Mutational analysis of a minibinder against a DjlA N-terminal domain-containing protein

The target was the co-chaperone DjlA N-terminal domain-containing protein from Litorimonas cladophorae.

Target sequence: MKNADTDNVMRAVAHILAVTVLLDRRQKDQEMIEFCHSVMTINQRLRPGVILPRKTILSWYEAEREKIAIALANDTDDTFKTQALEKIRDPELRRSVLASIFAICICDYEFQDEEAAFIKIALNIWKSGMPSLDEMTLIAG

Starting binder sequence: DERRDKFLEKIAEIIGKYSDEAGEEAKEAIKVYRESKGSDIIFKIVTIILLMLLLKVLYNNIQ

The two are predicted to dock like this:
Amino acid sequence: MKNADTDNVMRAVAHILAVTVLLDRRQKDQEMIEFCHSVMTINQRLRPGVILPRKTILSWYEAEREKIAIALANDTDDTFKTQALEKIRDPELRRSVLASIFAICICDYEFQDEEAAFIKIALNIWKSGMPSLDEMTLIAG
Amino acid sequence: DERRDKFLEKIAEIIGKYSDEAGEEAKEAIKVYRESKGSDIIFKIVTIILLMLLLKVLYNNIQ
């Protein structure tokens, strides 16, 4: 059954994906839709049968967004981004999160240097979390 | 549309910051999209190619 560890894992996932949305300081409606979809999709995989409503995700995001944005503005040595990524340890989950990062980054057709840099940091920390070709096909479609 | 073209060009630009060779490959793939006159299918294929190139060059540049 579910326990506090899976709640903490989902919060870590949502945190990383919120970082992704806030990287360029321009939050767009398409990014928020993709963010919510990604969190819900990963939750279905991690916690089958546990419902995570879109409104719960959005309420969490609105409560956290300013704190994350401030942390990102001060993250000149990438410590904040690195610590966020290190909270995910499972290789399969890392792969799913990386695919979601890509999906958020490209959903509005505005891919930025900051997003590429964040993906590079994730690749360096995770090493074995690269998305499959099938996942890249879904991200592009 | 022009938004799709701009998106692909931006990805190629970023790729080129990590590898001149990969950047040129990305630009060649974009030419295929442009010759398709905005084909949805070709856009998706070229996007996948560019994202895989990006992933490759980022992975090769891990410090």

All structures and outcomes below were computed, and none has been tested experimentally.

The first candidate carried L54G in binder helix 3, where Leu54 lay against target Phe111. Predicted affinity decreased sharply, and the complex could not be modelled reliably. Glycine probably both uncovered the aromatic ring and weakened the helix. The starting design remained the reference for comparison.

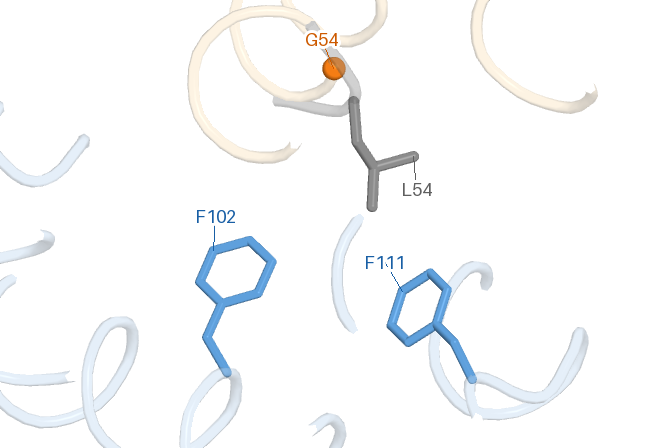
L54G near target Phe102 and Phe111, with the old side chain in gray, the new one in orange and target residues in blue. Throughout, dashed lines are the polar contacts of just the one model drawn; the description keeps to bonds found in a majority of the models.

L58I altered a helix 3 leucine that contacted target Ile119 and Lys120. Predicted binding was reduced, and the mutation was dropped. Ile58 touched Lys120 and Leu123 but not Ile119, and binder Asn61 lost its backbone hydrogen bond to Lys120. Branching closer to the backbone may have fitted this site less well.

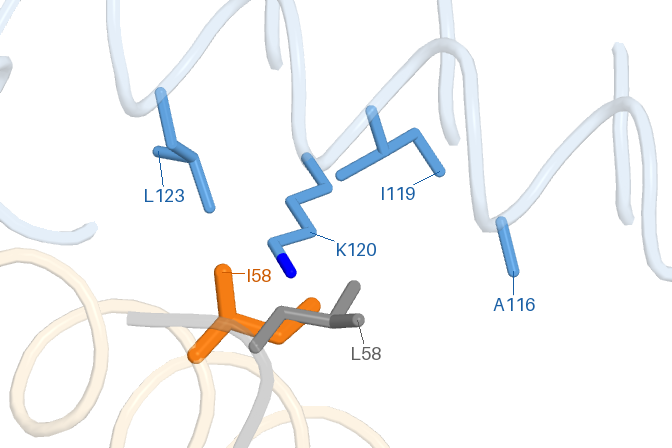
L58I with target Ala116, Ile119, Lys120 and Leu123.

Y18I in helix 1 was combined with T47S in helix 3. Tyr18 had grazed target Lys120, and Thr47 had rested on target Ala140. The pair ranked far lower and was discarded. No dependable binding arrangement emerged, so lost contact with Ala140 could not be distinguished from a disturbance of helix 1.

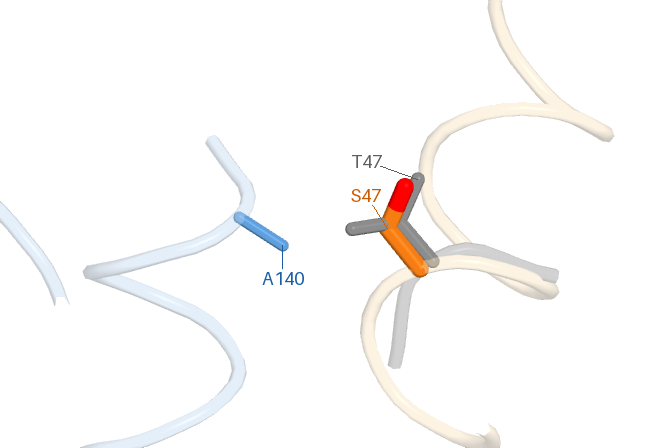
T47S beside target Ala140.

I48A shortened a helix 3 side chain that met target Thr137 and Ala140. Predicted affinity increased, and this candidate became the reference. Ala48 contacted Met136 and Thr137, suggesting that a small residue, which also favors helix formation, sat more comfortably against this target helix.

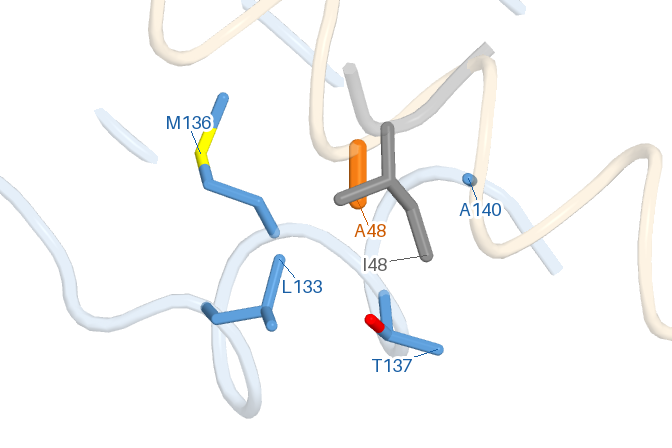
I48A with target Leu133, Met136, Thr137 and Ala140.

The next candidate paired R3K in helix 1 with K44R in helix 3. Arg3 contacted target Tyr109 and hydrogen-bonded to the backbone of target Asp108, while Lys44 touched target Gly141. Predicted binding was essentially unchanged, and the reference was kept. Both positions retained their charge and their packing partners, and the loss of the Asp108 bond carried no evident cost.

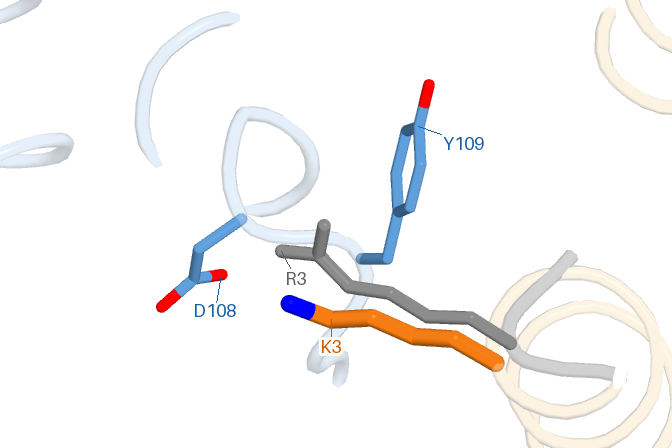
R3K near target Asp108 and Tyr109.

F7H and L51V were tested together. Phe7 in helix 1 lay against target Ile106 and Tyr109, and Leu51 in helix 3 against target Phe102, Ile106 and Met136. Predicted affinity was much lower, with no credible model of the complex, and neither mutation was retained. Polar histidine and shorter valine could each have weakened the hydrophobic packing around Ile106.

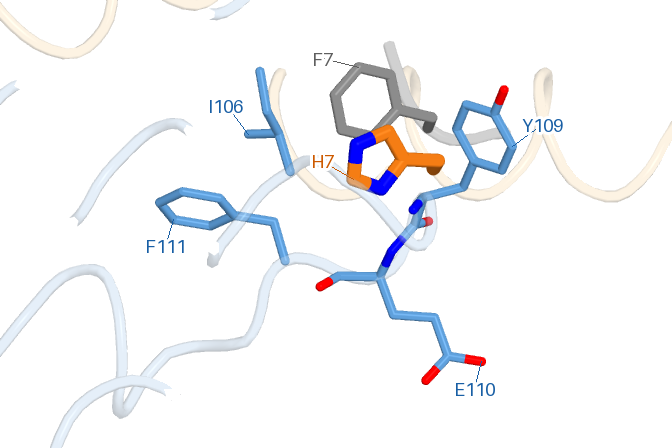
F7H with target Ile106, Tyr109, Glu110 and Phe111.

L58Y placed an aromatic ring at the leucine facing target Ile119 and Lys120. The candidate ranked lower and was set aside. Tyr58 kept both partners and hydrogen-bonded to the backbone of target Ala116, and binder Lys10 gained a salt bridge to target Asp113. However, binder Leu51 lost target Ile106, and binder Ile14 lost target Gln112 and Asp113. The ring may have shifted the binder enough to outweigh the added polar contacts.

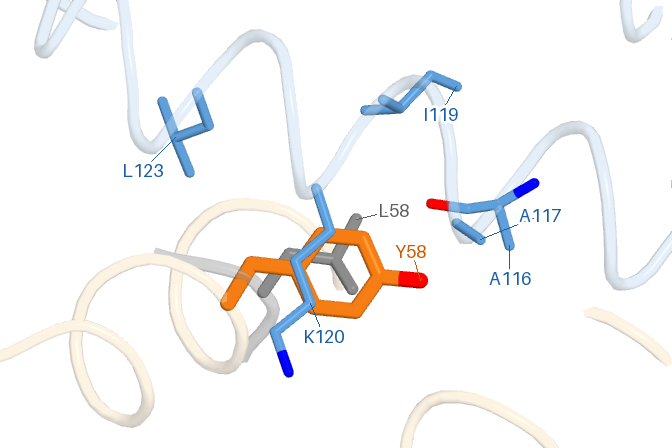
L58Y with target Ala116, Ile119, Lys120 and Leu123.

D5E changed a helix 1 residue without a persistent target partner, and the accompanying L55Q changed a helix 3 leucine that touched target Phe102, Leu123, Met130, Pro131 and Met136. Predicted binding was improved, and both mutations entered the reference. Glu5 stayed clear of the target. Gln55 preserved most of the leucine's contacts and hydrogen-bonded to the Pro131 backbone. That bond was a plausible source of the gain, although the two mutations were not separated.

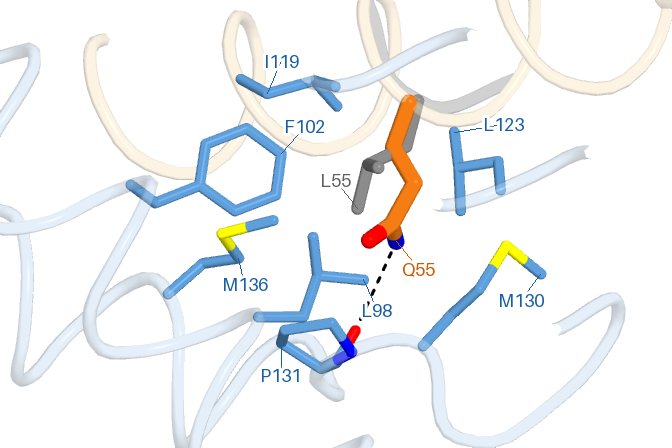
L55Q with target Phe102, Leu123, Met130, Pro131 and Met136.

A48K introduced a long, charged side chain where alanine met target Met136 and Thr137. Predicted affinity decreased substantially, so alanine stayed. Lys48 hydrogen-bonded to Thr137 and reached target Leu133 but left Met136, and binder Gln55 lost target Leu123. Together with the isoleucine result, this suggested limited room at position 48.

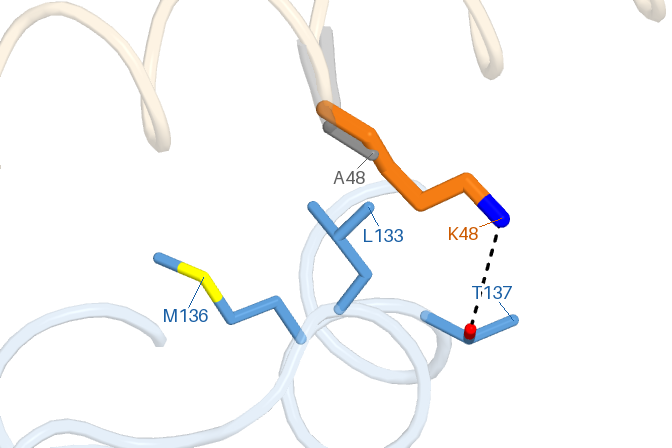
A48K with target Leu133, Met136 and Thr137.

Q55A removed the amide that bonded to target Pro131, along with most of the side chain lying among target Phe102, Leu123, Met130 and Met136. Predicted binding was reduced, and glutamine was retained. Ala55 only brushed those hydrophobic residues and lacked the hydrogen bond, so the site appeared to reward length as well as a polar tip.

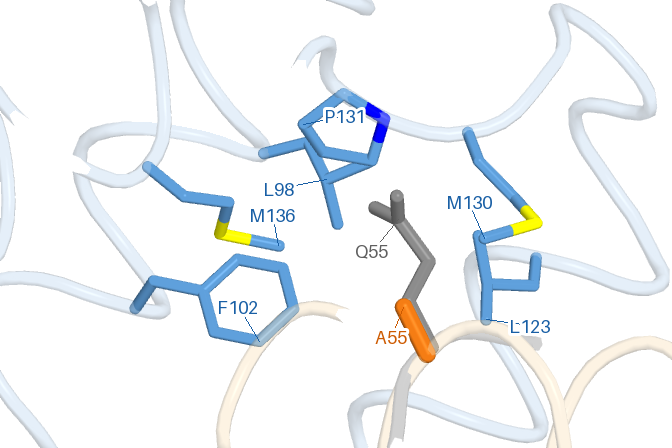
Q55A with target Phe102, Leu123, Met130, Pro131 and Met136.

K44Y and N61F put aromatic residues toward opposite ends of helix 3. Lys44 had contacted target Gly141, whereas Asn61 had only marginal contact with target Lys120. This candidate ranked far lower and was not carried forward. Its placement on the target was too uncertain to show whether either ring caused crowding.

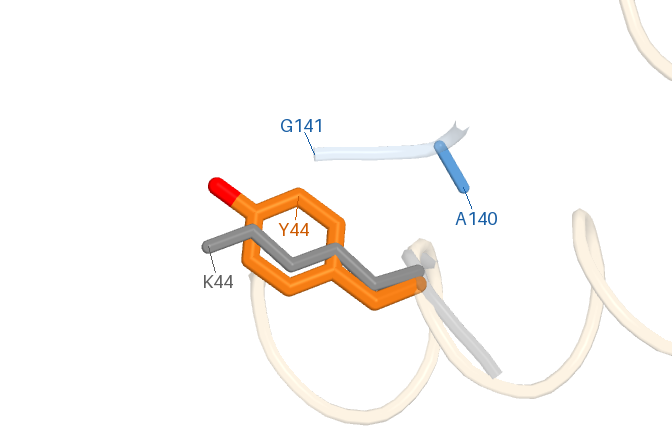
K44Y laid onto the earlier design's pose, near target Ala140 and Gly141.

N61A and I62A trimmed the end of helix 3, where Asn61 skimmed target Lys120 and Ile62 contacted target Leu123 and Asn124. Predicted affinity was higher, and the double mutant became the reference. Ala61 remained at the margin of Lys120, while Ala62 lay against Lys120 and Asn124. Reduced bulk or a more stable helix end could have contributed, but this comparison did not apportion the gain.

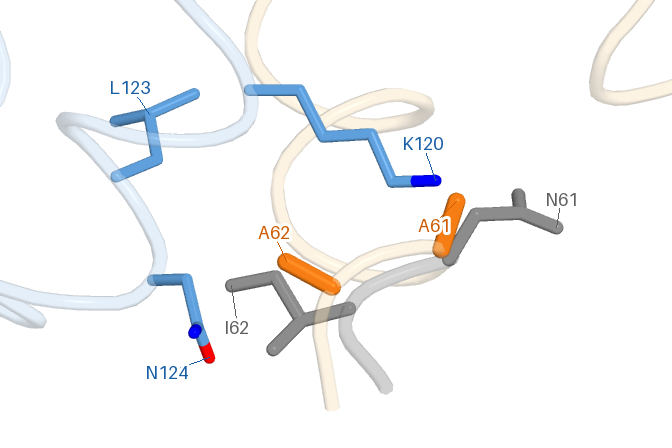
N61A and I62A with target Lys120, Leu123 and Asn124.

K37G in a binder loop was paired with I49A in helix 3, and neither original residue engaged the target consistently. Predicted affinity was about the same, leaving the reference in place. The replacements also stayed off the interface, which probably explained the tolerance.

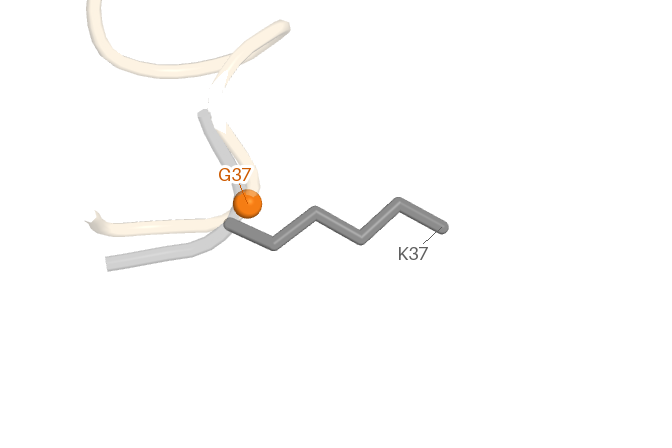
K37G, with no target residue close enough to be drawn.

R3K was then combined with A62I. Arg3 contacted target Asp108 and Tyr109, and Ala62 contacted target Lys120 and Asn124. Predicted binding was greatly reduced, and the pair was rejected. Lys3 again lacked the Asp108 bond, while Ile62 exchanged Lys120 for target Leu123, which binder Tyr59 no longer reached. The earlier tolerance of R3K pointed tentatively to position 62.

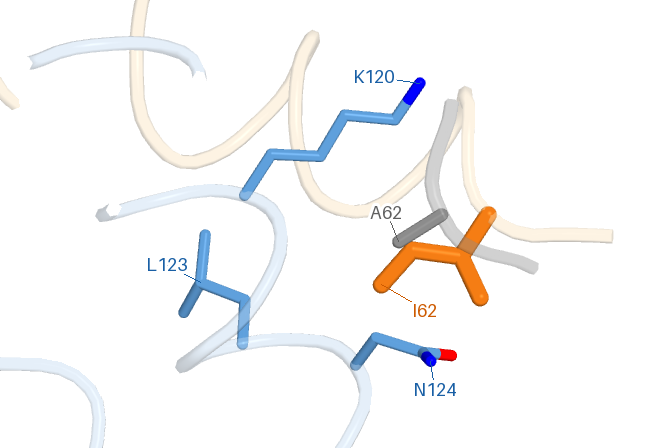
A62I, from the pairing with R3K, near target Lys120, Leu123 and Asn124.

Another candidate joined K44R to A62I, changing the lysine beside target Ala140 and Gly141 and the alanine beside target Lys120 and Asn124. It ranked far below the reference and was dropped. Arg44 kept the lysine's partners, but Ile62 again took up contact with Leu123 as binder Tyr59 lost it, consistent with crowding at the helix end.

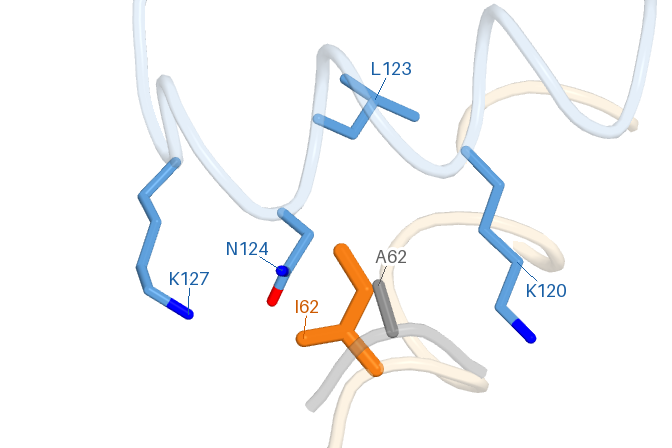
A62I, from the pairing with K44R, near target Lys120, Leu123, Asn124 and Lys127.

I11L, at a helix 1 residue resting on target Phe111, was also paired with A62I at the site facing target Lys120 and Asn124. Predicted affinity decreased markedly, and neither mutation was kept. Leu11 still contacted Phe111. Ile62 added Leu123 while keeping Lys120, yet binder Tyr59 once more lost Leu123, making the shared mutation the likelier cause.

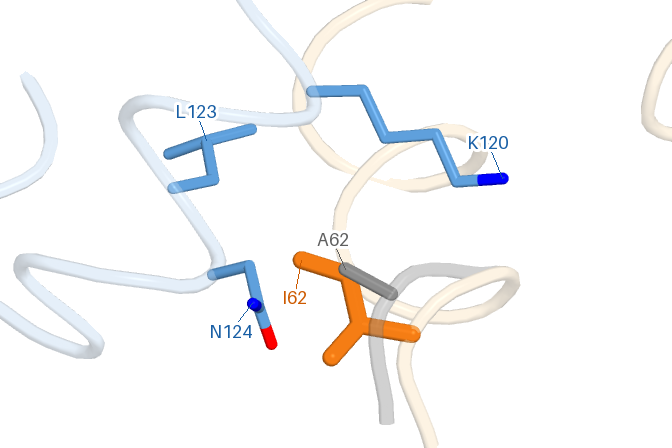
A62I, from the pairing with I11L, near target Lys120, Leu123 and Asn124.

K44R was tested alone at the lysine adjoining target Ala140 and Gly141. Predicted binding was effectively unchanged, so lysine remained. Arg44 kept both contacts and extended to target Thr137, indicating that either long, basic side chain could serve here.

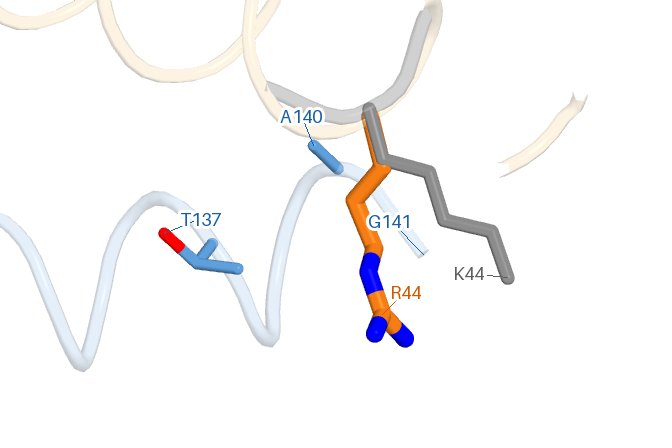
K44R with target Thr137, Ala140 and Gly141.

A62I alone enlarged the residue facing target Lys120 and Asn124. Predicted affinity was far lower, and alanine was retained. Ile62 contacted Leu123 and Asn124, and binder Leu58 lost target Ala116. This mutation was therefore sufficient to account for the declines in the pairs containing it. Binder Tyr59 did not lose Leu123 this time, so poor accommodation of a bulky, β-branched residue was a better explanation than any one lost contact.

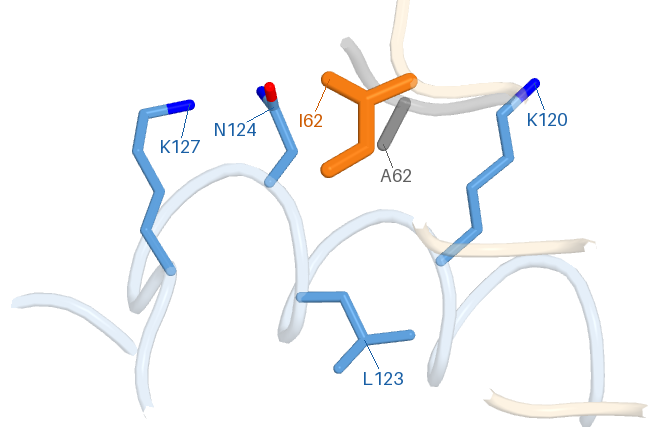
A62I alone, near target Lys120, Leu123, Asn124 and Lys127.

The best design carried D5E, I48A, L55Q, N61A and I62A. It ranked far higher than the starting design, and its interface was predicted with confidence.

Final binder sequence: DERREKFLEKIAEIIGKYSDEAGEEAKEAIKVYRESKGSDIIFKIVTAILLMLLQKVLYNAAQ

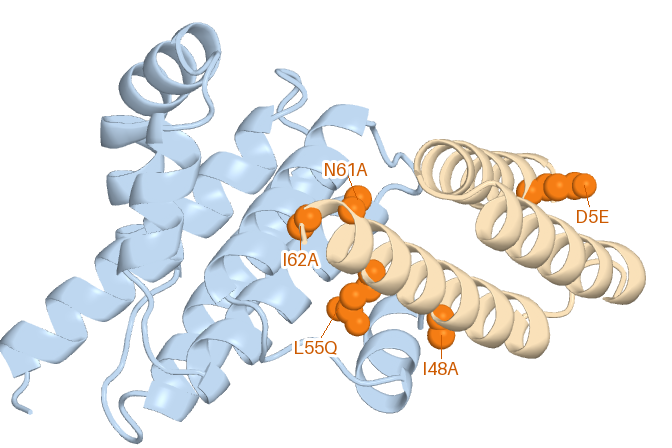
The final complex, with the target in pale blue, the binder in pale orange and side chains that differ from the start as orange spheres.

Overall, the predictions favored a hydrophobic center, with binder Phe7, Leu51 and Leu54 covering target Phe102, Ile106, Tyr109, Phe111 and Met136, although Phe7 and Leu51 were only changed together. Binder Ile11 and Ile14 added contact with Phe111, and binder Lys17 formed a salt bridge with target Asp113, but their contributions were not isolated. Leucine was preferred to isoleucine or tyrosine at binder position 58, against target Ile119 and Lys120. Glutamine suited position 55, where it could lie among hydrophobic residues and bond to the target Pro131 backbone. Alanine was favored at position 48, facing target Met136 and Thr137, and at position 62, facing target Lys120 and Asn124, while position 44 accepted lysine or arginine.

The predictions argued against glycine at binder position 54, alanine at 55 and larger residues at 48 or 62, and, less specifically, against the combinations Y18I with T47S, F7H with L51V and K44Y with N61F. Added hydrogen bonds did not raise predicted affinity where neighboring packing was lost.